Mutations in a minibinder designed against an Actinomycetes ester cyclase

The target is an ester cyclase from Actinomycetes, or possibly one domain of it.

Target sequence: MRGHDLATVMTCYNGLWRPGGTARAADVIHPDFVRHGSSGELRGVDAFVRYVEHYRAAFPDLAFAVADWLAARDRLTVRYSFTGTHRRPFMGLPASGRPVTADGVAIYRVAEGRLVEIWDYLDLYGLERRLAAPPHSINPALAAQ

Starting binder sequence: GDDDERRRRNREFMIAMLRGNAEMIEVVLRTDPADARRAARVALREIDEVGDDDNPEFDELRRRFEAVVRS

Here is the predicted structure of the unmutated complex.
Amino acid sequence: MRGHDLATVMTCYNGLWRPGGTARAADVIHPDFVRHGSSGELRGVDAFVRYVEHYRAAFPDLAFAVADWLAARDRLTVRYSFTGTHRRPFMGLPASGRPVTADGVAIYRVAEGRLVEIWDYLDLYGLERRLAAPPHSINPALAAQ
Amino acid sequence: GDDDERRRRNREFMIAMLRGNAEMIEVVLRTDPADARRAARVALREIDEVGDDDNPEFDELRRRFEAVVRS
Repeated sequence: MRGHDLATVMTCYNGLWRPGGTARAADVIHPDFVRHGSSGELRGVDAFVRYVEHYRAAFPDLAFAVADWLAARDRLTVRYSFTGTHRRPFMGLPASGRPVTADGVAIYRVAEGRLVEIWDYLDLYGLERRLAAPPHSINPALAAQ
Repeated sequence: GDDDERRRRNREFMIAMLRGNAEMIEVVLRTDPADARRAARVALREIDEVGDDDNPEFDELRRRFEAVVRS
């Protein structure tokens, strides 16, 4: 009996994040795909591609490092750190040119040999502080841009 | 220049992602070896596609994935 292909799908998924990698998105991302995030939901393969390309445009040197993970059945939970240099507007904030680090947790669900659902909770408070304002303050006007 | 910096960043990104894959795959090997081996073969193909055969970090990762495939 075949398992859920968790390791295989997640390895393919990570490859979508390299330059040109989204060309293979339909092979890896389920047609019914949903990503739940702090800023709302996105649905489907095309929305996923735009999401990846938006991140890569804003942070051309983006990198993720796995800090911890748990796998069971059709799910993988990852605690990660995100690093990158902010080169284009992102989340309403103008480009700061500064390197940033932020932490997050994501849960991935696999179905039918593809990634079908993500719950992703990037720590936006820390990120916004580093991108928008001097330490220890948050300017709502900058955050709304 | 900008192209050299972009290639360096892309390589660093690939290495970080492949390290995370290796950690997961090595654990999955204990409970679902067929999945772990398939995943390792995908990762090896991605390393080959980079075309940086003399990079020690890719050599280390290749060794790890090859060990999974053989196990």

All structures and binding effects described here come from computation rather than experiment.

Step 1. E23T/R38N changes binder Glu23, which grazes target Trp69, and binder Arg38, which forms a salt bridge with target Asp5 near the like-charged Arg2. The pair is predicted to be tolerated, and the starting design remains the current lead. Thr23 makes no lasting contact, while Asn38 hydrogen-bonds to target Thr8, which may offset the lost bridge.

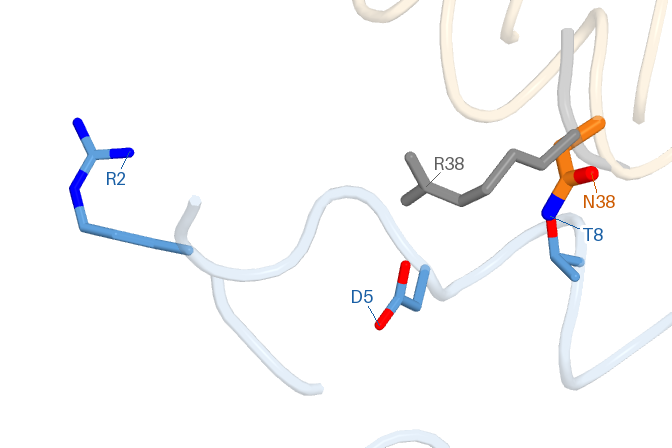
R38N with target Arg2, Asp5 and Thr8, showing the old side chain in gray, the new one in orange and target residues in blue. These views use one predicted model apiece and draw its polar contacts as dashes; the text follows the consensus of the predictions, so the two can differ.

Step 2. A16T enlarges a first-helix alanine that just reaches target Phe64. Predicted binding is essentially unchanged, and the mutation is not kept. Thr16 rests against target Ala65, but binder Phe13 loses its packing on Ala63, so the effects may cancel.

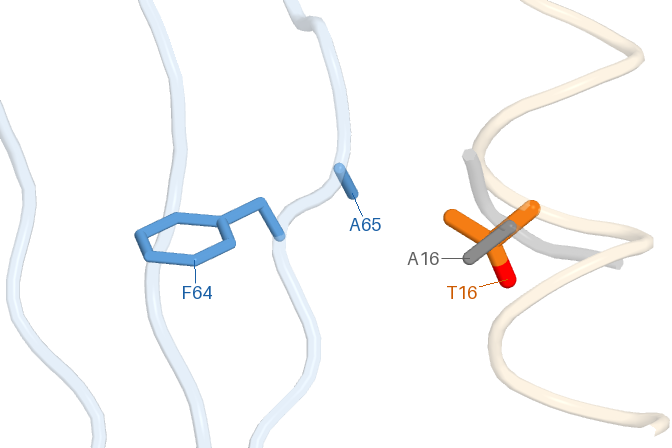
A16T with target Phe64 and Ala65.

Step 3. E23P puts proline in place of the binder glutamate at the edge of target Trp69. It is predicted to be tolerated, leaving the current lead in place. Pro23 is equally peripheral, and binder Asn21 and Met24 lose packing on target Thr11 and Met10, respectively, at no evident cost.

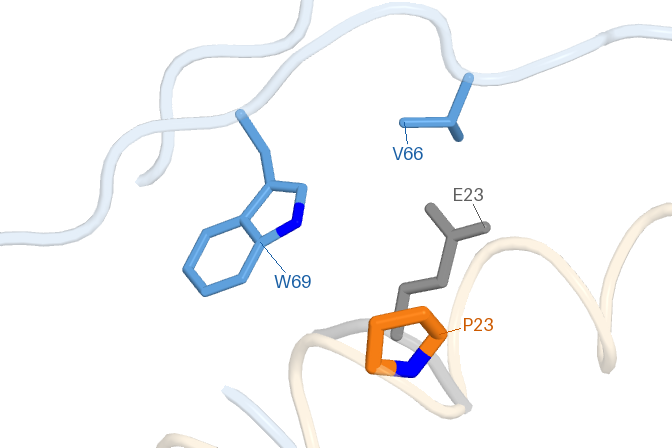
E23P with target Val66 and Trp69.

Step 4. R9L/D35N/E49Q removes three binder charges. Arg9 lies against target Asp61, and Glu49 pairs with target Arg18. Asp35, though close to the like-charged target Asp5, hydrogen-bonds to Thr8 and the backbone of Leu6, Ala7 and Thr8. The set is predicted to be severely damaging and is discarded. No reliable binding arrangement emerges. A carboxylate suits the exposed backbone NH groups at the start of a helix, so Asn35 may be a weaker anchor, but the other mutations could also be responsible.

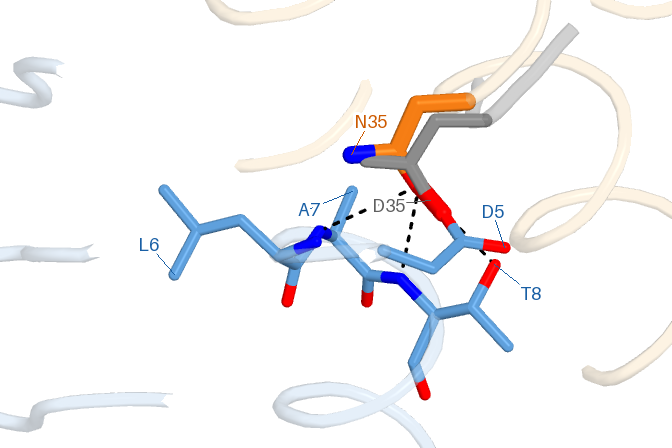
D35N with target Asp5, Leu6, Ala7 and Thr8.

Step 5. F13Q/A39K/E49Q alters binder Phe13, packed against target Trp17, Arg18, Leu62 and Ala63; binder Ala39, close against target Ala7 and Thr8; and Glu49, the partner of target Arg18. By the model, this variant is far less likely to bind, and it is dropped. Its position on the target is uncertain. Loss of the aromatic ring, crowding by lysine and loss of the salt bridge are all plausible causes.

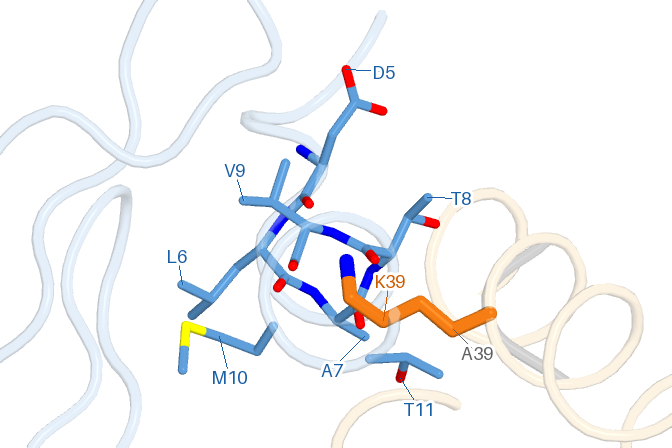
A39K, overlaid on the current lead's pose, with target residues Asp5 through Thr11.

Step 6. N10D adds a negative charge where binder Asn10 lightly contacts target Pro19. The mutation is predicted to improve binding, and the variant becomes the current lead. Asp10 packs against Pro19 and forms a salt bridge with target Arg56. Since asparagine and aspartate are nearly the same size, charge is the likely source of the gain.

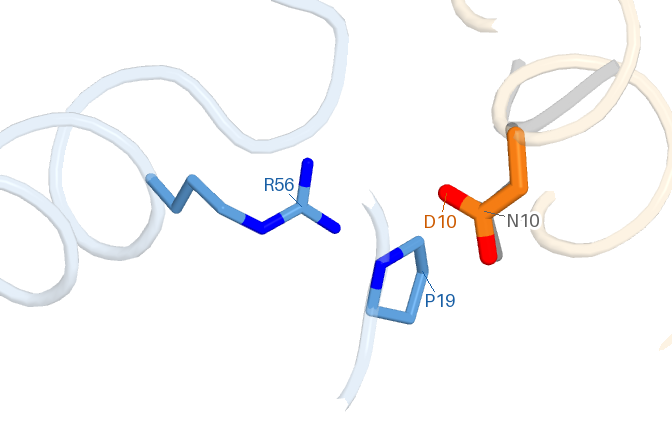
N10D with target Pro19 and Arg56.

Step 7. D10N/R45E/E46Q reverts binder Asp10, the partner of target Arg56, and changes two second-helix residues. Arg45 has no stable target contact, and Glu46 skims target Thr11, Gly15, Arg18 and Arg24. The combination is predicted to be neutral and is not adopted. Asn10 loses the salt bridge and Glu45 finds no partner, but Gln46 hydrogen-bonds to the backbone of target Thr11, possibly compensating for the reversion.

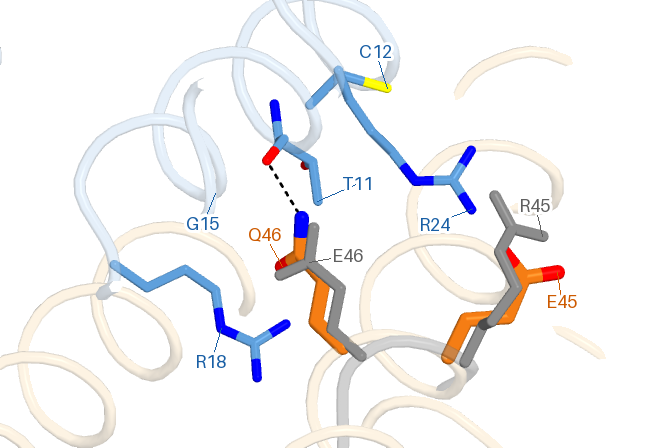
E46Q and R45E with target Thr11, Cys12, Gly15, Arg18 and Arg24.

Step 8. F13I/E23L places branched aliphatic side chains at binder Phe13, which sits on target Trp17, Leu62 and Ala63, and binder Glu23, beside target Trp69. The result is a predicted loss, so the current lead stands. Ile13 packs on target Asp61 instead, binder Met17 picks up Trp17, and Leu23 stays marginal. Because position 23 has accepted other residues, the likelier cause is that isoleucine cannot fill the space left by the ring.

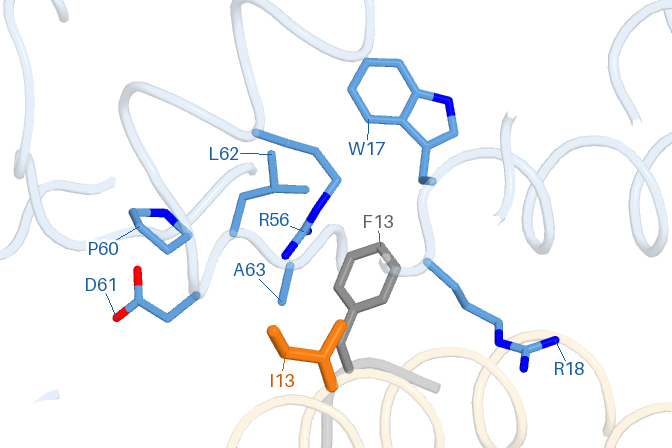
F13I with target Trp17, Arg18, Arg56, Pro60, Asp61, Leu62 and Ala63.

Step 9. R45E alone reverses the charge of a binder residue that has no consistent contact with the target. It is predicted to be tolerated but is not retained. Glu45 also stays unengaged, which suggests that it contributed little in step 7.

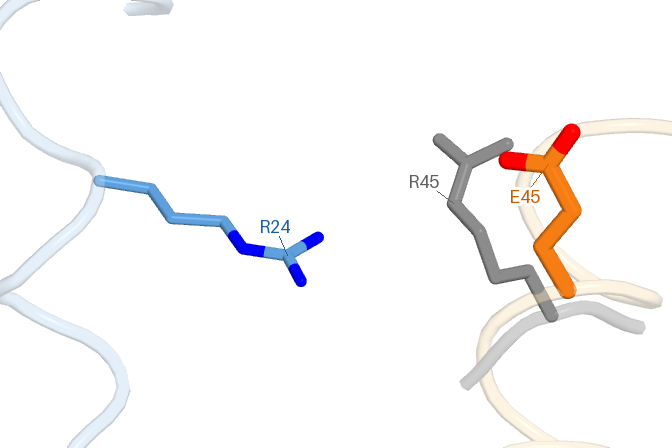
R45E with target Arg24.

Step 10. F13W/E23D/V28D enlarges the binder ring on target Trp17, Leu62 and Ala63, shortens binder Glu23 near target Trp69, and charges binder Val28, which packs on target Ala7. Together they are predicted to diminish binding sharply, and none is kept. The model yields no dependable complex. Tryptophan may be too large, or aspartate may be costly to bury against Ala7.

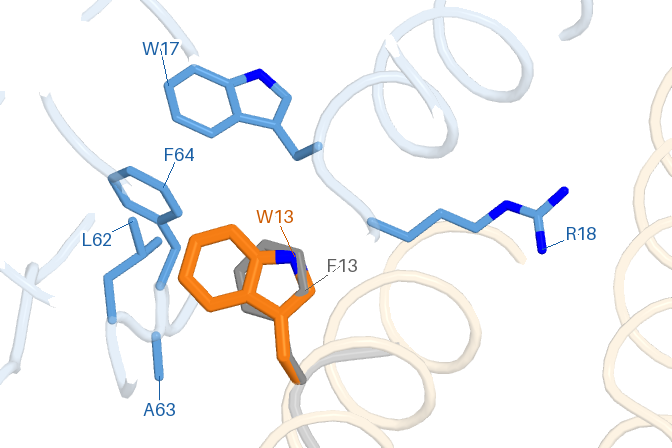
F13W, overlaid on the current lead's pose, with target Trp17, Arg18, Leu62, Ala63 and Phe64.

Step 11. R9E/F13E/E46N replaces binder Arg9, next to target Asp61; binder Phe13, in the patch around target Trp17; and binder Glu46, loosely near target Thr11 and Arg18. A large predicted loss follows, and the variant is set aside. With no settled pose, the reason is conjectural: Glu9 could repel Asp61, and Glu13 would bring a charge into largely nonpolar surroundings.

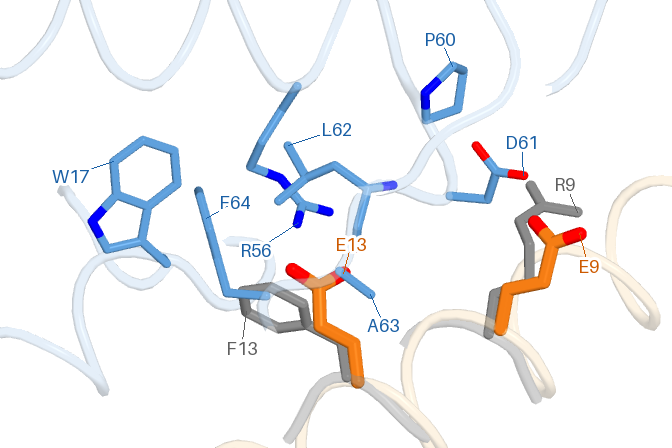
F13E and R9E, overlaid on the current lead's pose, with target Trp17, Arg56 and Pro60 through Phe64.

Step 12. R38L/A43G removes the binder arginine paired with target Asp5 and the binder methyl group that brushes target Thr11. This is predicted to impair binding and is not carried forward. Leu38 packs on target Thr8, and Gly43 stays near Thr11. Elsewhere, binder Arg9 gains a hydrogen bond to the target Pro60 backbone, while Phe13 loses target Ala63. The salt bridge was dispensable in step 1, so leucine's inability to hydrogen-bond or glycine's loosening of the helix may matter more.

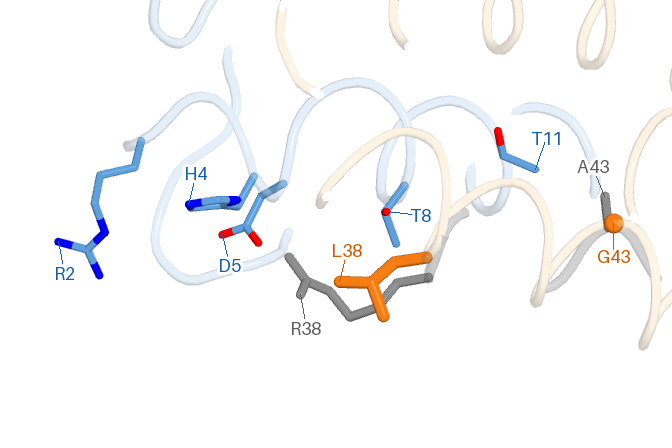
R38L and A43G with target Arg2, His4, Asp5, Thr8 and Thr11.

Step 13. M17P/A39R/E46W changes binder Met17, packed on target Asn14; binder Ala39, against target Ala7 and Thr8; and binder Glu46, on the fringe of target Thr11 and Gly15. The mutations are predicted to be highly damaging, and the current lead is unchanged. The binder can no longer be placed with confidence. Proline may disrupt the middle of the first helix, and either bulky residue could push the second helix off the target.

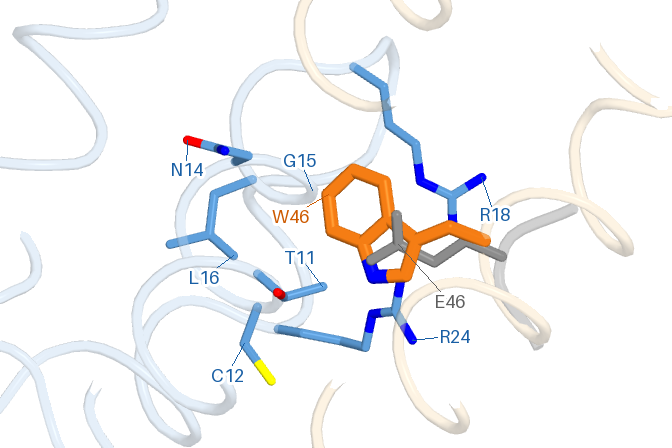
E46W, overlaid on the current lead's pose, with target Thr11, Cys12, Asn14, Gly15, Leu16, Arg18 and Arg24.

Step 14. D3E/N21M/E23P affects binder Asp3, which has no steady partner; binder Asn21, which lies on target Thr11 and hydrogen-bonds to Asn14; and binder Glu23, near target Trp69. The set is predicted to boost binding, and all three mutations enter the current lead. Met21 packs across target Met10, Thr11 and Asn14, while Glu3 and Pro23 remain peripheral. Binder Asp10 gains a salt bridge with target Arg18, although binder Met24 and Ala39 lose packing on Met10 and Thr8, respectively. Methionine's broader nonpolar contact is a plausible explanation, but N21M is not tested alone.

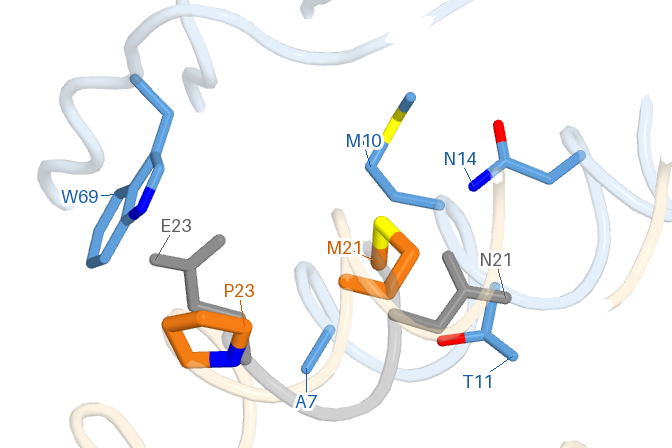
N21M and E23P with target Ala7, Met10, Thr11, Asn14 and Trp69.

Step 15. A16T/E46Q revisits binder Ala16, just in reach of target Phe64, and binder Glu46, in slight contact with target Thr11, Gly15 and Arg18. The pair is predicted to be advantageous and joins the current lead. Thr16 packs on target Ala65, and the Gln46 amide, a hydrogen-bond donor unlike glutamate, engages the Thr11 backbone. Both appeared earlier in neutral variants, so the gain may depend on their combination or on the changed background.

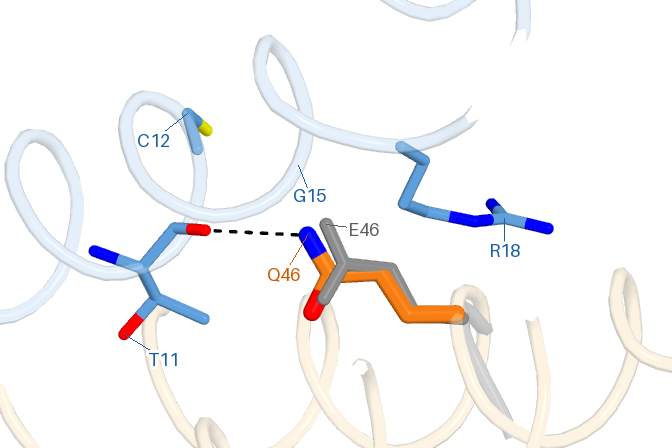
E46Q with target Thr11, Cys12, Gly15 and Arg18.

Step 16. V50D introduces an acid at a binder valine that only grazes target Arg18. The variant is less likely to bind, by the model, and is not kept. Asp50 forms no salt bridge, while binder Asp10 loses its bridge to Arg18 and binder Arg9 loses its packing on target Pro60. The added charge may disturb the existing pairing without supplying its own.

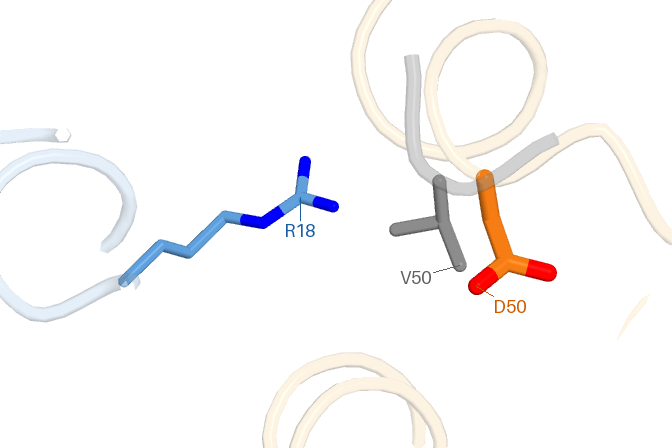
V50D with target Arg18.

The best design overall comes from step 15 and carries D3E/N10D/A16T/N21M/E23P/E46Q. It is predicted to bind far better than the starting design, with a confidently modelled interface.

Final binder sequence: GDEDERRRRDREFMITMLRGMAPMIEVVLRTDPADARRAARVALRQIDEVGDDDNPEFDELRRRFEAVVRS

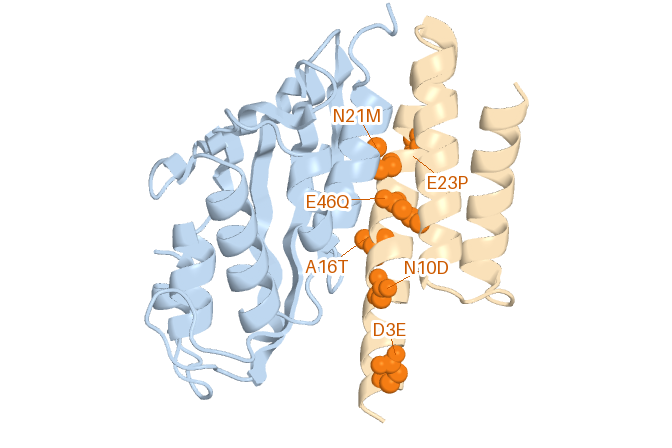
The final complex, with the target in pale blue, the binder in pale orange and side chains that differ from the start as orange spheres.

On the binder's first helix, the predictions favor a largely nonpolar face: Phe13 on target Trp17, Arg18 and Leu62, Met17 on Asn14 and Phe64, Met21 on Met10, Thr11 and Asn14, and Met24, Val27 and Val28 over the surface around Ala7 and Trp69. Binder Thr16 extends this face to target Ala65. An acid at binder position 10 has the clearest individual support, and in the final model it shares target Arg18 with binder Glu49.

On the second helix, the favored design keeps Asp35 at the target's Leu6 to Thr8 backbone, a small Ala39 against Ala7, Val42 on Thr11 and Cys12, and Gln46 at the Thr11 backbone. Binder position 38 appears to suit a polar residue, while positions 23 and 45 are permissive.

The predictions disfavor an extra acid at binder position 50. They also argue against replacing Phe13, Arg9, Asp35 or Glu49, enlarging Ala39, charging Val28, or placing proline at 17 or glycine at 43, although each of these cautions rests on variants with several mutations.